Nanobody replacements against the protease Prp

The nanobody covers a patch of Prp, the ribosomal processing cysteine protease of Ferroacidibacillus organovorans, where a helical face lies beside strands and their connecting loops. The surface mixes small hydrophobic side chains with polar and acidic ones. All structures and outcomes here are computed predictions, and none is a laboratory measurement.

Target: MIRVTVTRNENQTIERVVVSGHAGAGPLGFDLVCAGVSTLVVTCVNSIERLTGLHLNEVERDGYVRFDVPQSRDAQLLAEGMLIGVQDMEREYGAHITLRTMGKNK

Starting nanobody: QVQLVESGGGLVQPGGSLRLSCVDSRSGILVALSNWYRQAPGKERELVAALIYGFGANYADSVKGRFTISRDNAKNTVYLQMRDLKPEDTAVYYCNLPGSVFDRDAPWGQGTQVTVSS

Computed backbone of the complex, before any changes:
């Protein structure tokens, strides 16, 4: 199961994204879904850094990625674009992907 | 421009080991997939190992347990550690690091020859 958790602050902008899951011994096609999510995340992080110069404090390890999204307009737009892609993948591959949104202070 | 340089191949006896390296000239760019392929004479190129950003590695059944893919981000280098080599592993090995949307024509490198023969 791929889990994408988005933390939004009080004004509904994106603060942090966390992605978890492992490739390997999953059902048929699960590695393809993992590759798709990885492409969305990598494109988002690279695009924000390349186009805005801002850093996302990215941390990656086996089965886990976390990054903070800068509050600039352009960084937020690119991150929202990534989440649309994740949501579309969740609609198509709902057995493999869960997208969850959380408030920063609950 | 993306330039990938494979190295570490050679002639080895069955049961031997080799460590392949793939140096990526791009700096500071995350890569979604770090792949090793191989192509034996007269055969199609086949995926051997894949390292998926955030999700770990996967391997072709024929190499599982013998090959290990890894990446050193500080050196922009992807490795393929090959152990217990067999004559069937003889091929040219290529790395492929599909990049961001800004790298539409990333070429294959020249590859590195691995020959397993007694």
């Amino acid at each position: 199961m791929i889990r994408v958790t988005v933390t939004r602050n009080e004004n509904q902008t994106i603060e942090r994204v966390v992605v978890s899951g492992h490739a390997g011994a999953g059902p048929l096609g699960f590695d393809l879904v993992c590759a798709g999510v990885s492409t969305l995340v990598v494109t988002c992080v690279n695009s924000i850094e390349r186009l805005t110069g801002l850093h996302l404090n990215e941390v990656e390890r086996d089965g886990y990625v976390r990054f903070d999204v800068p509050q600039s307009r352009d960084a937020q737009l690119l991150a929202e674009g990534m989440l649309i892609g994740v949501q579309d993948m969740e609609r198509e591959y709902g057995a493999h992907i869960t997208l969850r949104t959380m408030g920063k202070n609950k | 421009q993306v330039q990938l340089v494979e190295s570490g191949g050679g002639l080895v006896q069955p049961g031997g080991s080799l460590r392949l390296s793939c140096v990526d000239s791009r700096s500071g760019i995350l890569v979604a997939l770090s792949n090793w392929y191989r192509q034996a004479p007269g055969k199609e190129r086949e995926l051997v190992a894949a390292l998926i950003y955030g999700f770990g590695a996967n391997y072709a059944d024929s190499v599982k347990g013998r090959f290990t893919i890894s990446r050193d981000n500080a050196k922009n280098t992807v490795y393929l550690q090959m152990r217990d080599l067999k004559p069937e592993d003889t091929a040219v090995y290529y790395c492929n690091l599909p990049g961001s949307v800004f790298d539409r024509d990333a070429p294959w490198g020249q590859g590195t020859q691995v020959t397993v023969s007694s």

Residues are numbered sequentially along each chain, without an antibody numbering scheme. At the start, the binder's CDR1 loop rests L30 and A32 against target V42. In CDR2, Y53 and G54 lie by target E60, and F55 sits among target I2, H22, C34 and V37. Every replacement is in the binder, and each mutant is made from and compared with the working design, the best so far.

1. The V31P, A32P and Y53F mutant shows about the same predicted binding. Without its hydroxyl, binder 53 loses its hydrogen bond and packing with target E58 but keeps its other contacts. P32 trades a backbone hydrogen bond for packing on target S38 and T39, while P31 still only grazes target V42. Binder I29 takes over contacts with target V42 and N46 from L30. Gains may offset losses, and the starting sequence remains the working design.

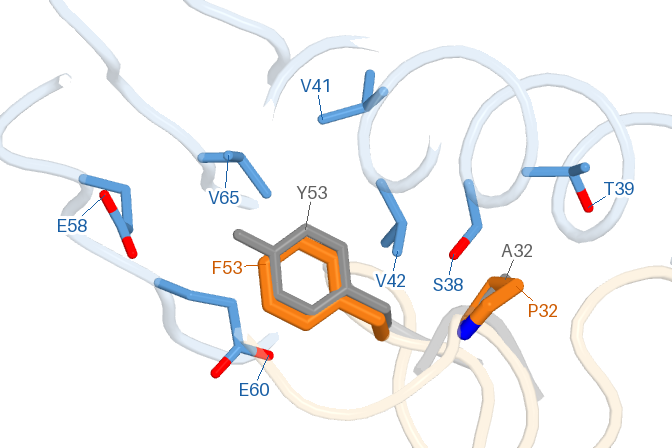
Y53F and A32P near target S38, V42 and E58, with old side chains gray, new ones orange and target residues blue. Only one of the repeated predictions is pictured each time, with dashes for its possible hydrogen bonds; some don't hold up in repeat predictions, and the text doesn't count them.

2. I29E, L30E and G54A on the target: probable severe impairment. The mutant has no reliable pose, so its contacts are unknown. Binder L30 normally lies on target V42, V45 and E58, where a glutamate would plausibly suit neither the greasy valines nor the neighboring acid. The mutant is dropped.

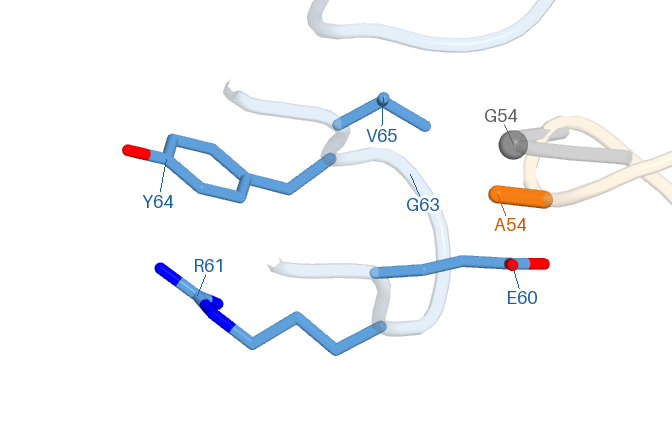
G54A beside target E60, G63 and Y64.

3. The modeled complex suggests that Y53Q, G54K and N58Y greatly loosen binding, and its placement is uncertain. The replacements remove the ring covering target V42 and V65, enlarge the glycine whose backbone bonds to target E60, G63 and Y64, and alter a hydrogen-bond partner of target D31. Any of these could be responsible, and none is kept.

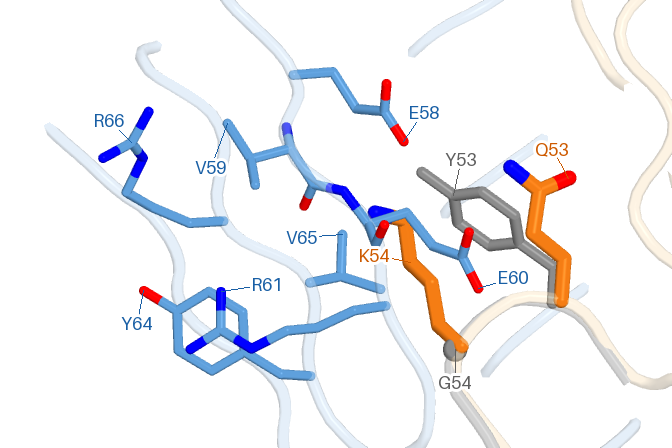
G54K and Y53Q, laid onto the earlier design's pose, near target E58, E60 and V65.

4. Swap in L33F, I52L and D105G and the nanobody ends up a stronger predicted binder. F33 packs on target A35, which leucine only brushed. L52 extends its reach from target C34 to A35 and S38, while position 105 in CDR3 stays out of steady contact. Fuller coverage of the helix may outweigh the loss of binder A32's hydrogen bond to target S38 and of binder F55's contact with target G21. All three replacements enter the working design.

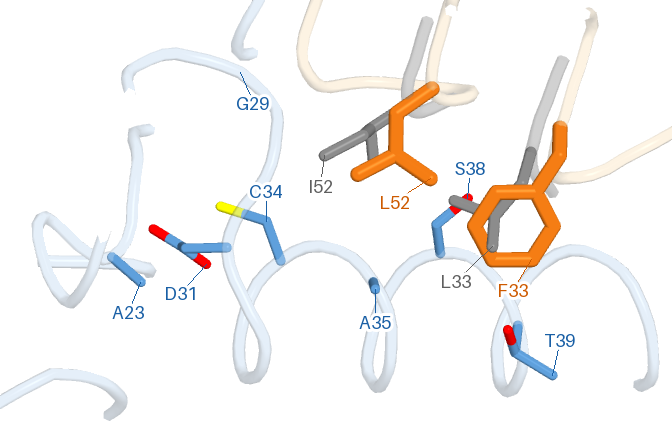
I52L and L33F near target C34, A35 and S38.

5. The P98K, G99A and F102N mutant shows poorer predicted binding. None of these CDR3 positions touches the target steadily before or after, so the contacts do not explain the decline. The working design stands.

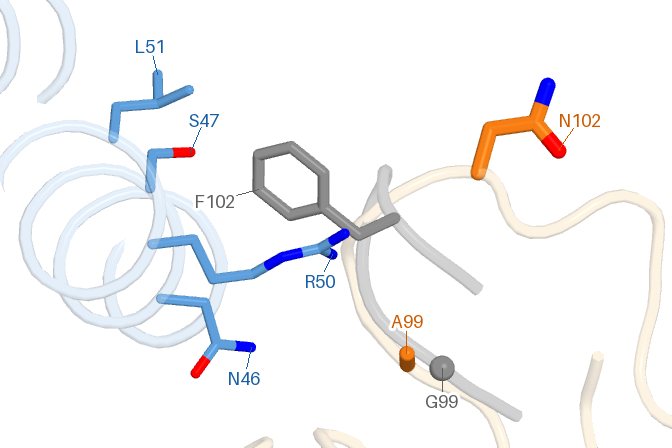
G99A and F102N, drawn with target N46, S47 and R50.

6. L30I, L52I and S100M on the target: probable impairment. I30 loses target V45, I52 merely skims target C34, S38 and E60, and M100 makes no lasting contact. Isoleucine branches closer to the backbone than leucine, which may spoil the fit at both interface positions. The leucines stay.

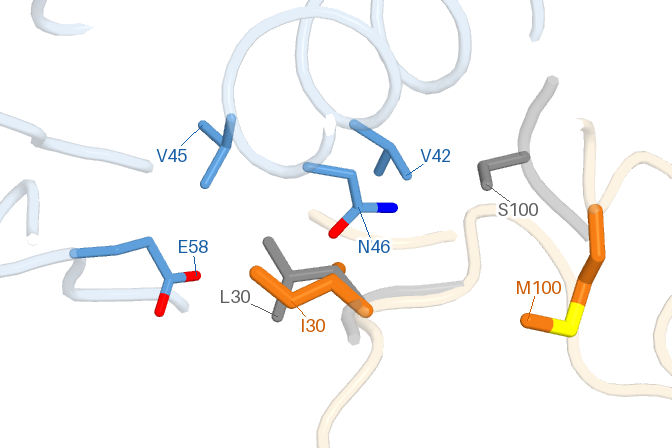
L30I and S100M, drawn with target V42, V45 and N46.

7. The modeled complex suggests that L30V, Y53F and S100T loosen binding sharply. The shorter V30 keeps target V42 and N46 but loses V45 and E58. F53 also lets go of target E58, and T100 remains out of contact. Since mutant 1 tolerates Y53F, the valine or the combination is the likelier cause. Nothing carries forward.

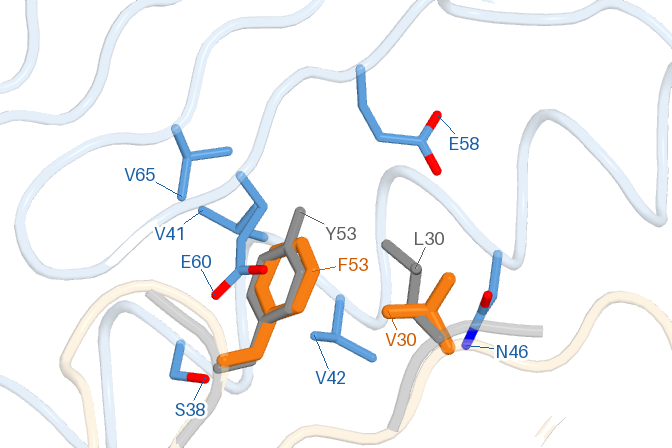
Y53F and L30V near target V42, N46 and E58.

8. Swap in A32G, F55W and V101T and the nanobody is predicted to be a much weaker binder, with no dependable pose. Tryptophan may be too large for the pocket that binder F55 fills among target I2, H22, C34, V37 and S38. Glycine also removes the methyl group resting on target V42, whereas binder V101 had no steady contact to lose. The mutant is set aside.

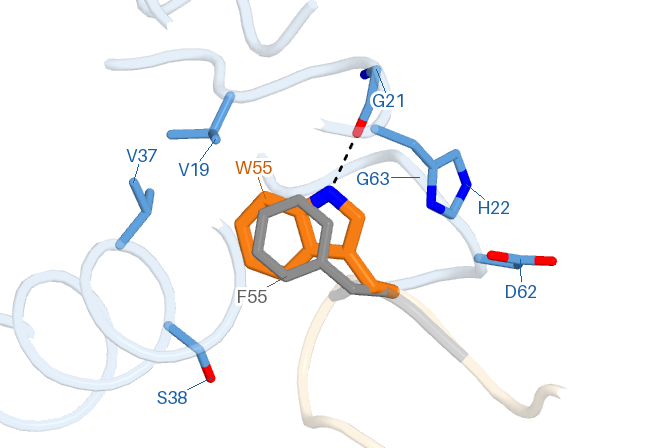
F55W near target H22, V37 and S38.

9. The I29F, G56P and F102W mutant shows far poorer predicted binding. Binder 29, already against target R50 in the working design, adds N46, and W102 newly reaches both. P56 meets target H22, and binder L47 meets target L28. However, the pose shifts and binder L52 leaves target S38, so the added contacts may come at the expense of the existing fit. The working design is unchanged.

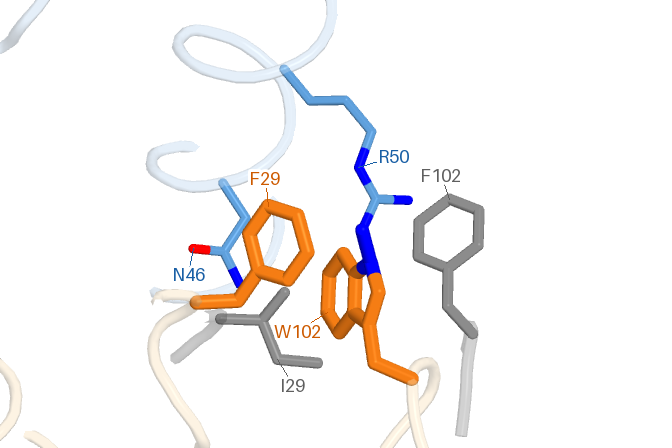
F102W and I29F by target N46 and R50, with the old binder laid onto the new pose.

10. I29S, Y53F and G54A on the target: probable heavy impairment. No trustworthy pose emerges. Serine shortens the side chain lying on target R50, and phenylalanine cannot hydrogen-bond to target E58. G54A also appears in mutant 2, which casts suspicion on it without isolating it. None is retained.

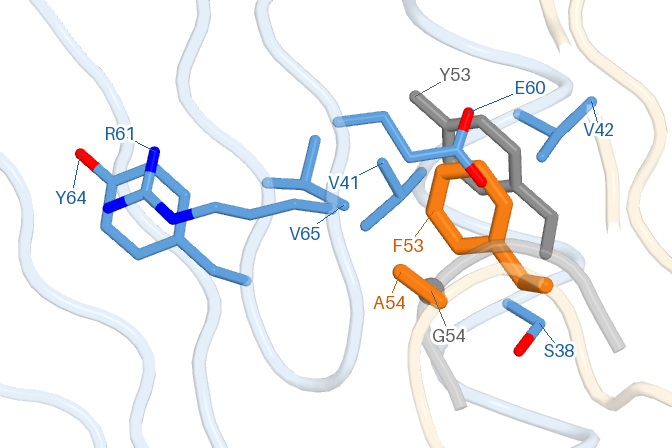
Y53F and G54A near target V42, E60 and V65.

11. The modeled complex suggests that I29V, L52Y and G54S loosen binding greatly, although the pose itself is unreliable. Tyrosine may crowd the space leucine occupies against target C34, A35 and S38. Serine could disturb binder 54's backbone bonds, and valine offers target R50 less surface. The working design holds.

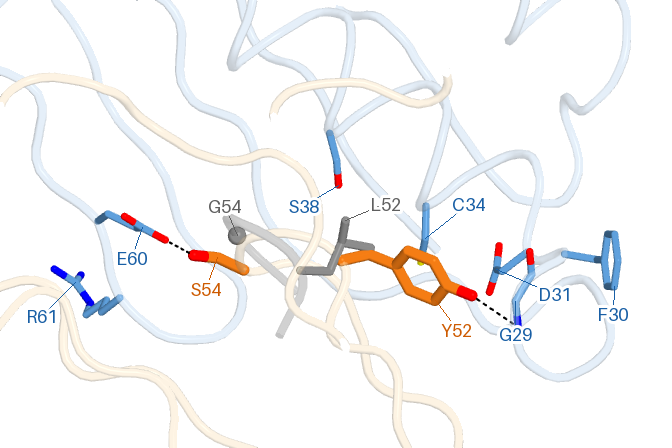
L52Y and G54S near target C34, S38 and E60.

12. Swap in L30I, L52E and G54M and the expected result is a far weaker binder. I30 loses target V45 and E58. E52 hydrogen-bonds to target S38 and the backbone of A35, while M54 keeps its backbone bonds and adds packing on target V19, Y64 and V65. These gains may not repay the cost of taking a charged glutamate out of water, together with the poorer fit at binder 30. The mutant is discarded.

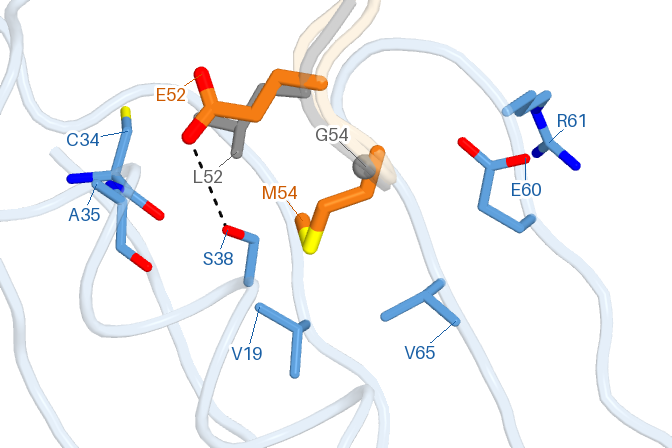
G54M and L52E near target V19, A35, S38 and V65.

13. The F55L, G56K and F102K mutant shows much poorer predicted binding and cannot be placed with confidence. Leucine may underfill the pocket by target I2 and V37. The lysines replace a glycine that only grazed target D62 and a phenylalanine without steady contact, so their role is unclear. None is adopted.

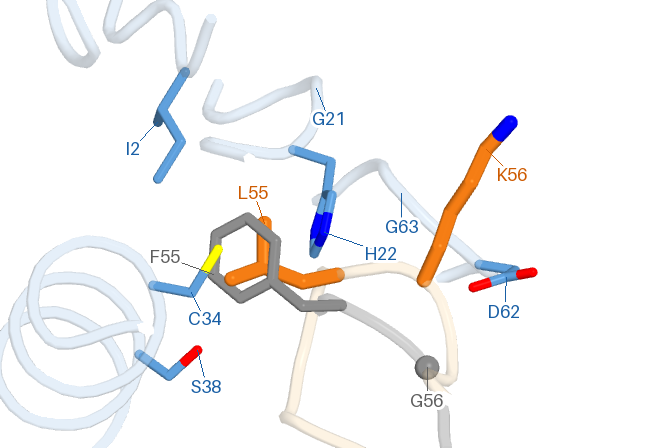
F55L and G56K near target I2, H22, C34 and D62.

14. V31L, Y53F and G54P on the target: probable impairment. L31 touches target V42 as lightly as valine did, and F53 again loses target E58. P54 packs on target Y64 and V65 and keeps the bond to G63, but proline has no backbone NH, and the bond to target E60 disappears. The lost hydrogen bonds may outweigh the new packing, and the working design stays.

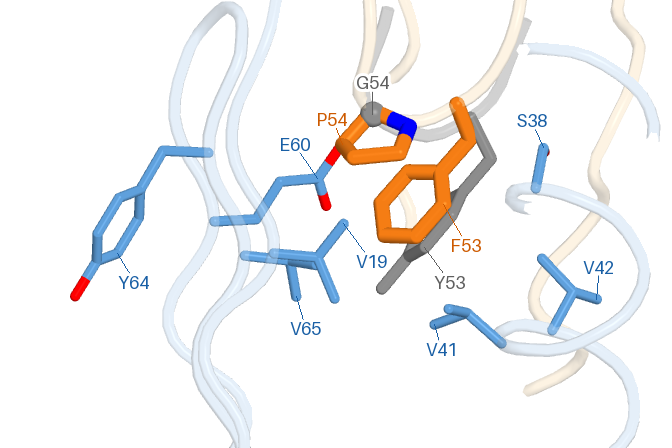
Y53F and G54P near target E60, Y64 and V65.

15. The modeled complex suggests that L52K, G54S and V101K loosen binding severely, with no settled pose. Lysine at binder 52 would bring a charge against the uncharged target C34, A35 and S38. G54S recurs from mutant 11, again alongside a replacement of L52, so their effects cannot be separated. Nothing is kept.

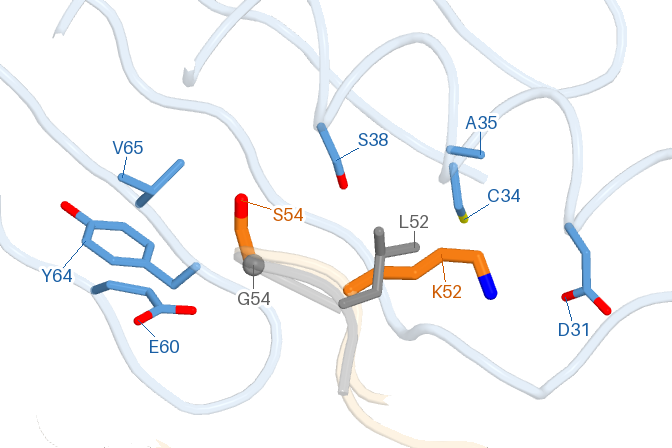
G54S and L52K near target C34, S38 and E60.

16. Swap in I29N, F33W and F55Y and the nanobody becomes a much weaker binder in the prediction. N29 only brushes target N46 and R50, W33 still packs on target A35, and Y55 loses target V37. The added hydroxyl may sit badly in this largely hydrophobic pocket, though the other replacements could contribute. The mutant is dropped.

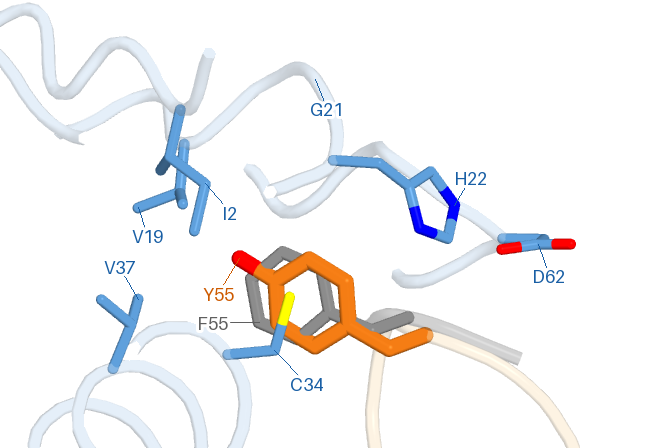
F55Y among target I2, H22, C34 and V37.

17. The A32S, F33L and F55L mutant shows far poorer predicted binding and lacks a credible pose. It puts a polar group by target V42 and removes the rings on target A35 and in the pocket by target V37. F55L, shared with mutant 13, is a plausible contributor. The working design stands.

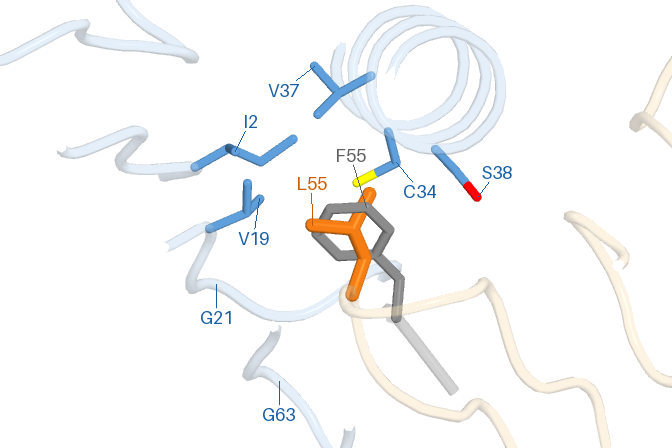
F55L near target I2, C34 and V37.

18. L30F, F33L and G56S on the target: probable major impairment. The pose is again uncertain. A rigid ring may fit target V42 and V45 less well than leucine, and F33L removes the ring on target A35. Binder G56 had little contact to lose. None carries forward.

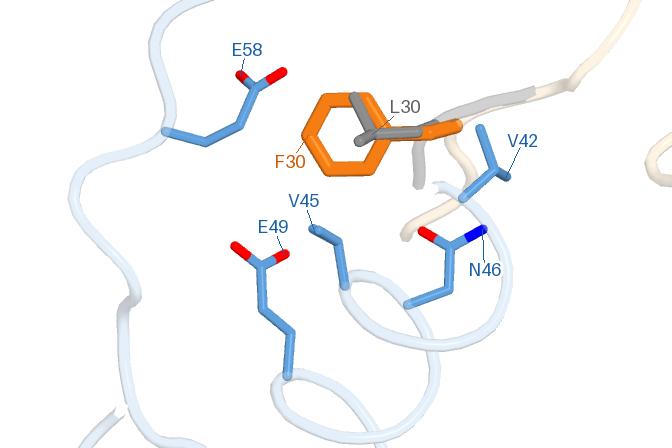
L30F near target V42, V45 and E58.

19. The modeled complex suggests that I29R, P98K and G99A tighten binding. Where isoleucine lay on target R50, the long, positive R29 forms salt bridges with target E49 and E58. K98 and A99 make no steady contact, and both also occur in the weaker-scoring mutant 5. That points toward arginine as the source of the gain, although it is never tried alone. All three enter the working design.

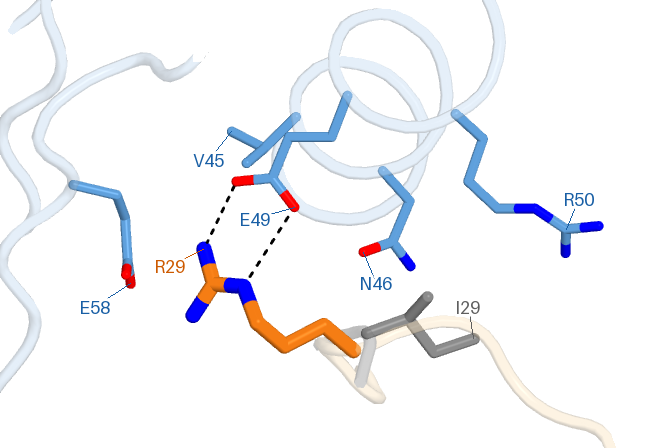
I29R near target E49, R50 and E58.

Mutant 19 is the best design overall, carrying I29R, L33F, I52L, P98K, G99A and D105G. Its predicted binding is far better than that of the start, and its modeled interface is moderately confident.

Final nanobody: QVQLVESGGGLVQPGGSLRLSCVDSRSGRLVAFSNWYRQAPGKERELVAALLYGFGANYADSVKGRFTISRDNAKNTVYLQMRDLKPEDTAVYYCNLKASVFDRGAPWGQGTQVTVSS

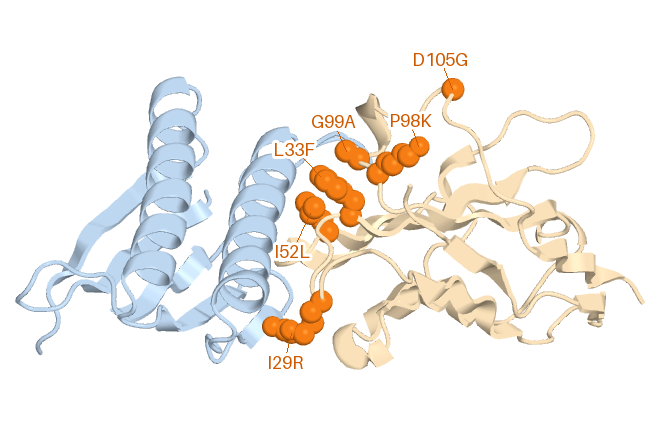
The whole final complex, with the target pale blue, the binder pale orange and side chains that differ from the start as orange spheres.

The predictions favor a binder that covers the target's helical face through CDR1 and CDR2 and pairs a positive charge with the nearby acids. In CDR1, that means arginine at 29 for target E49 and E58, leucine at 30 for target V42 and V45, and phenylalanine at 33 over target A35. In CDR2, they favor leucine at 52 against target C34, A35 and S38, and an aromatic ring at 53 over target V42 and V65, preferably tyrosine for its bond to target E58. Glycine at 54 bonds through its backbone to target E60 and G63, and phenylalanine at 55 fills the pocket by target I2, H22, C34 and V37. CDR3 contributes little direct contact beyond binder V101 on target F30.

The predictions disfavor charge at binder 30 or 52, shorter, bulkier or differently branched substitutes for those leucines, and every replacement tried at 54 or 55. Because replacements always come in groups, these preferences are inferred from recurring patterns. Extra contacts alone are a poor guide, since several mutants gain them and are still predicted to bind less well.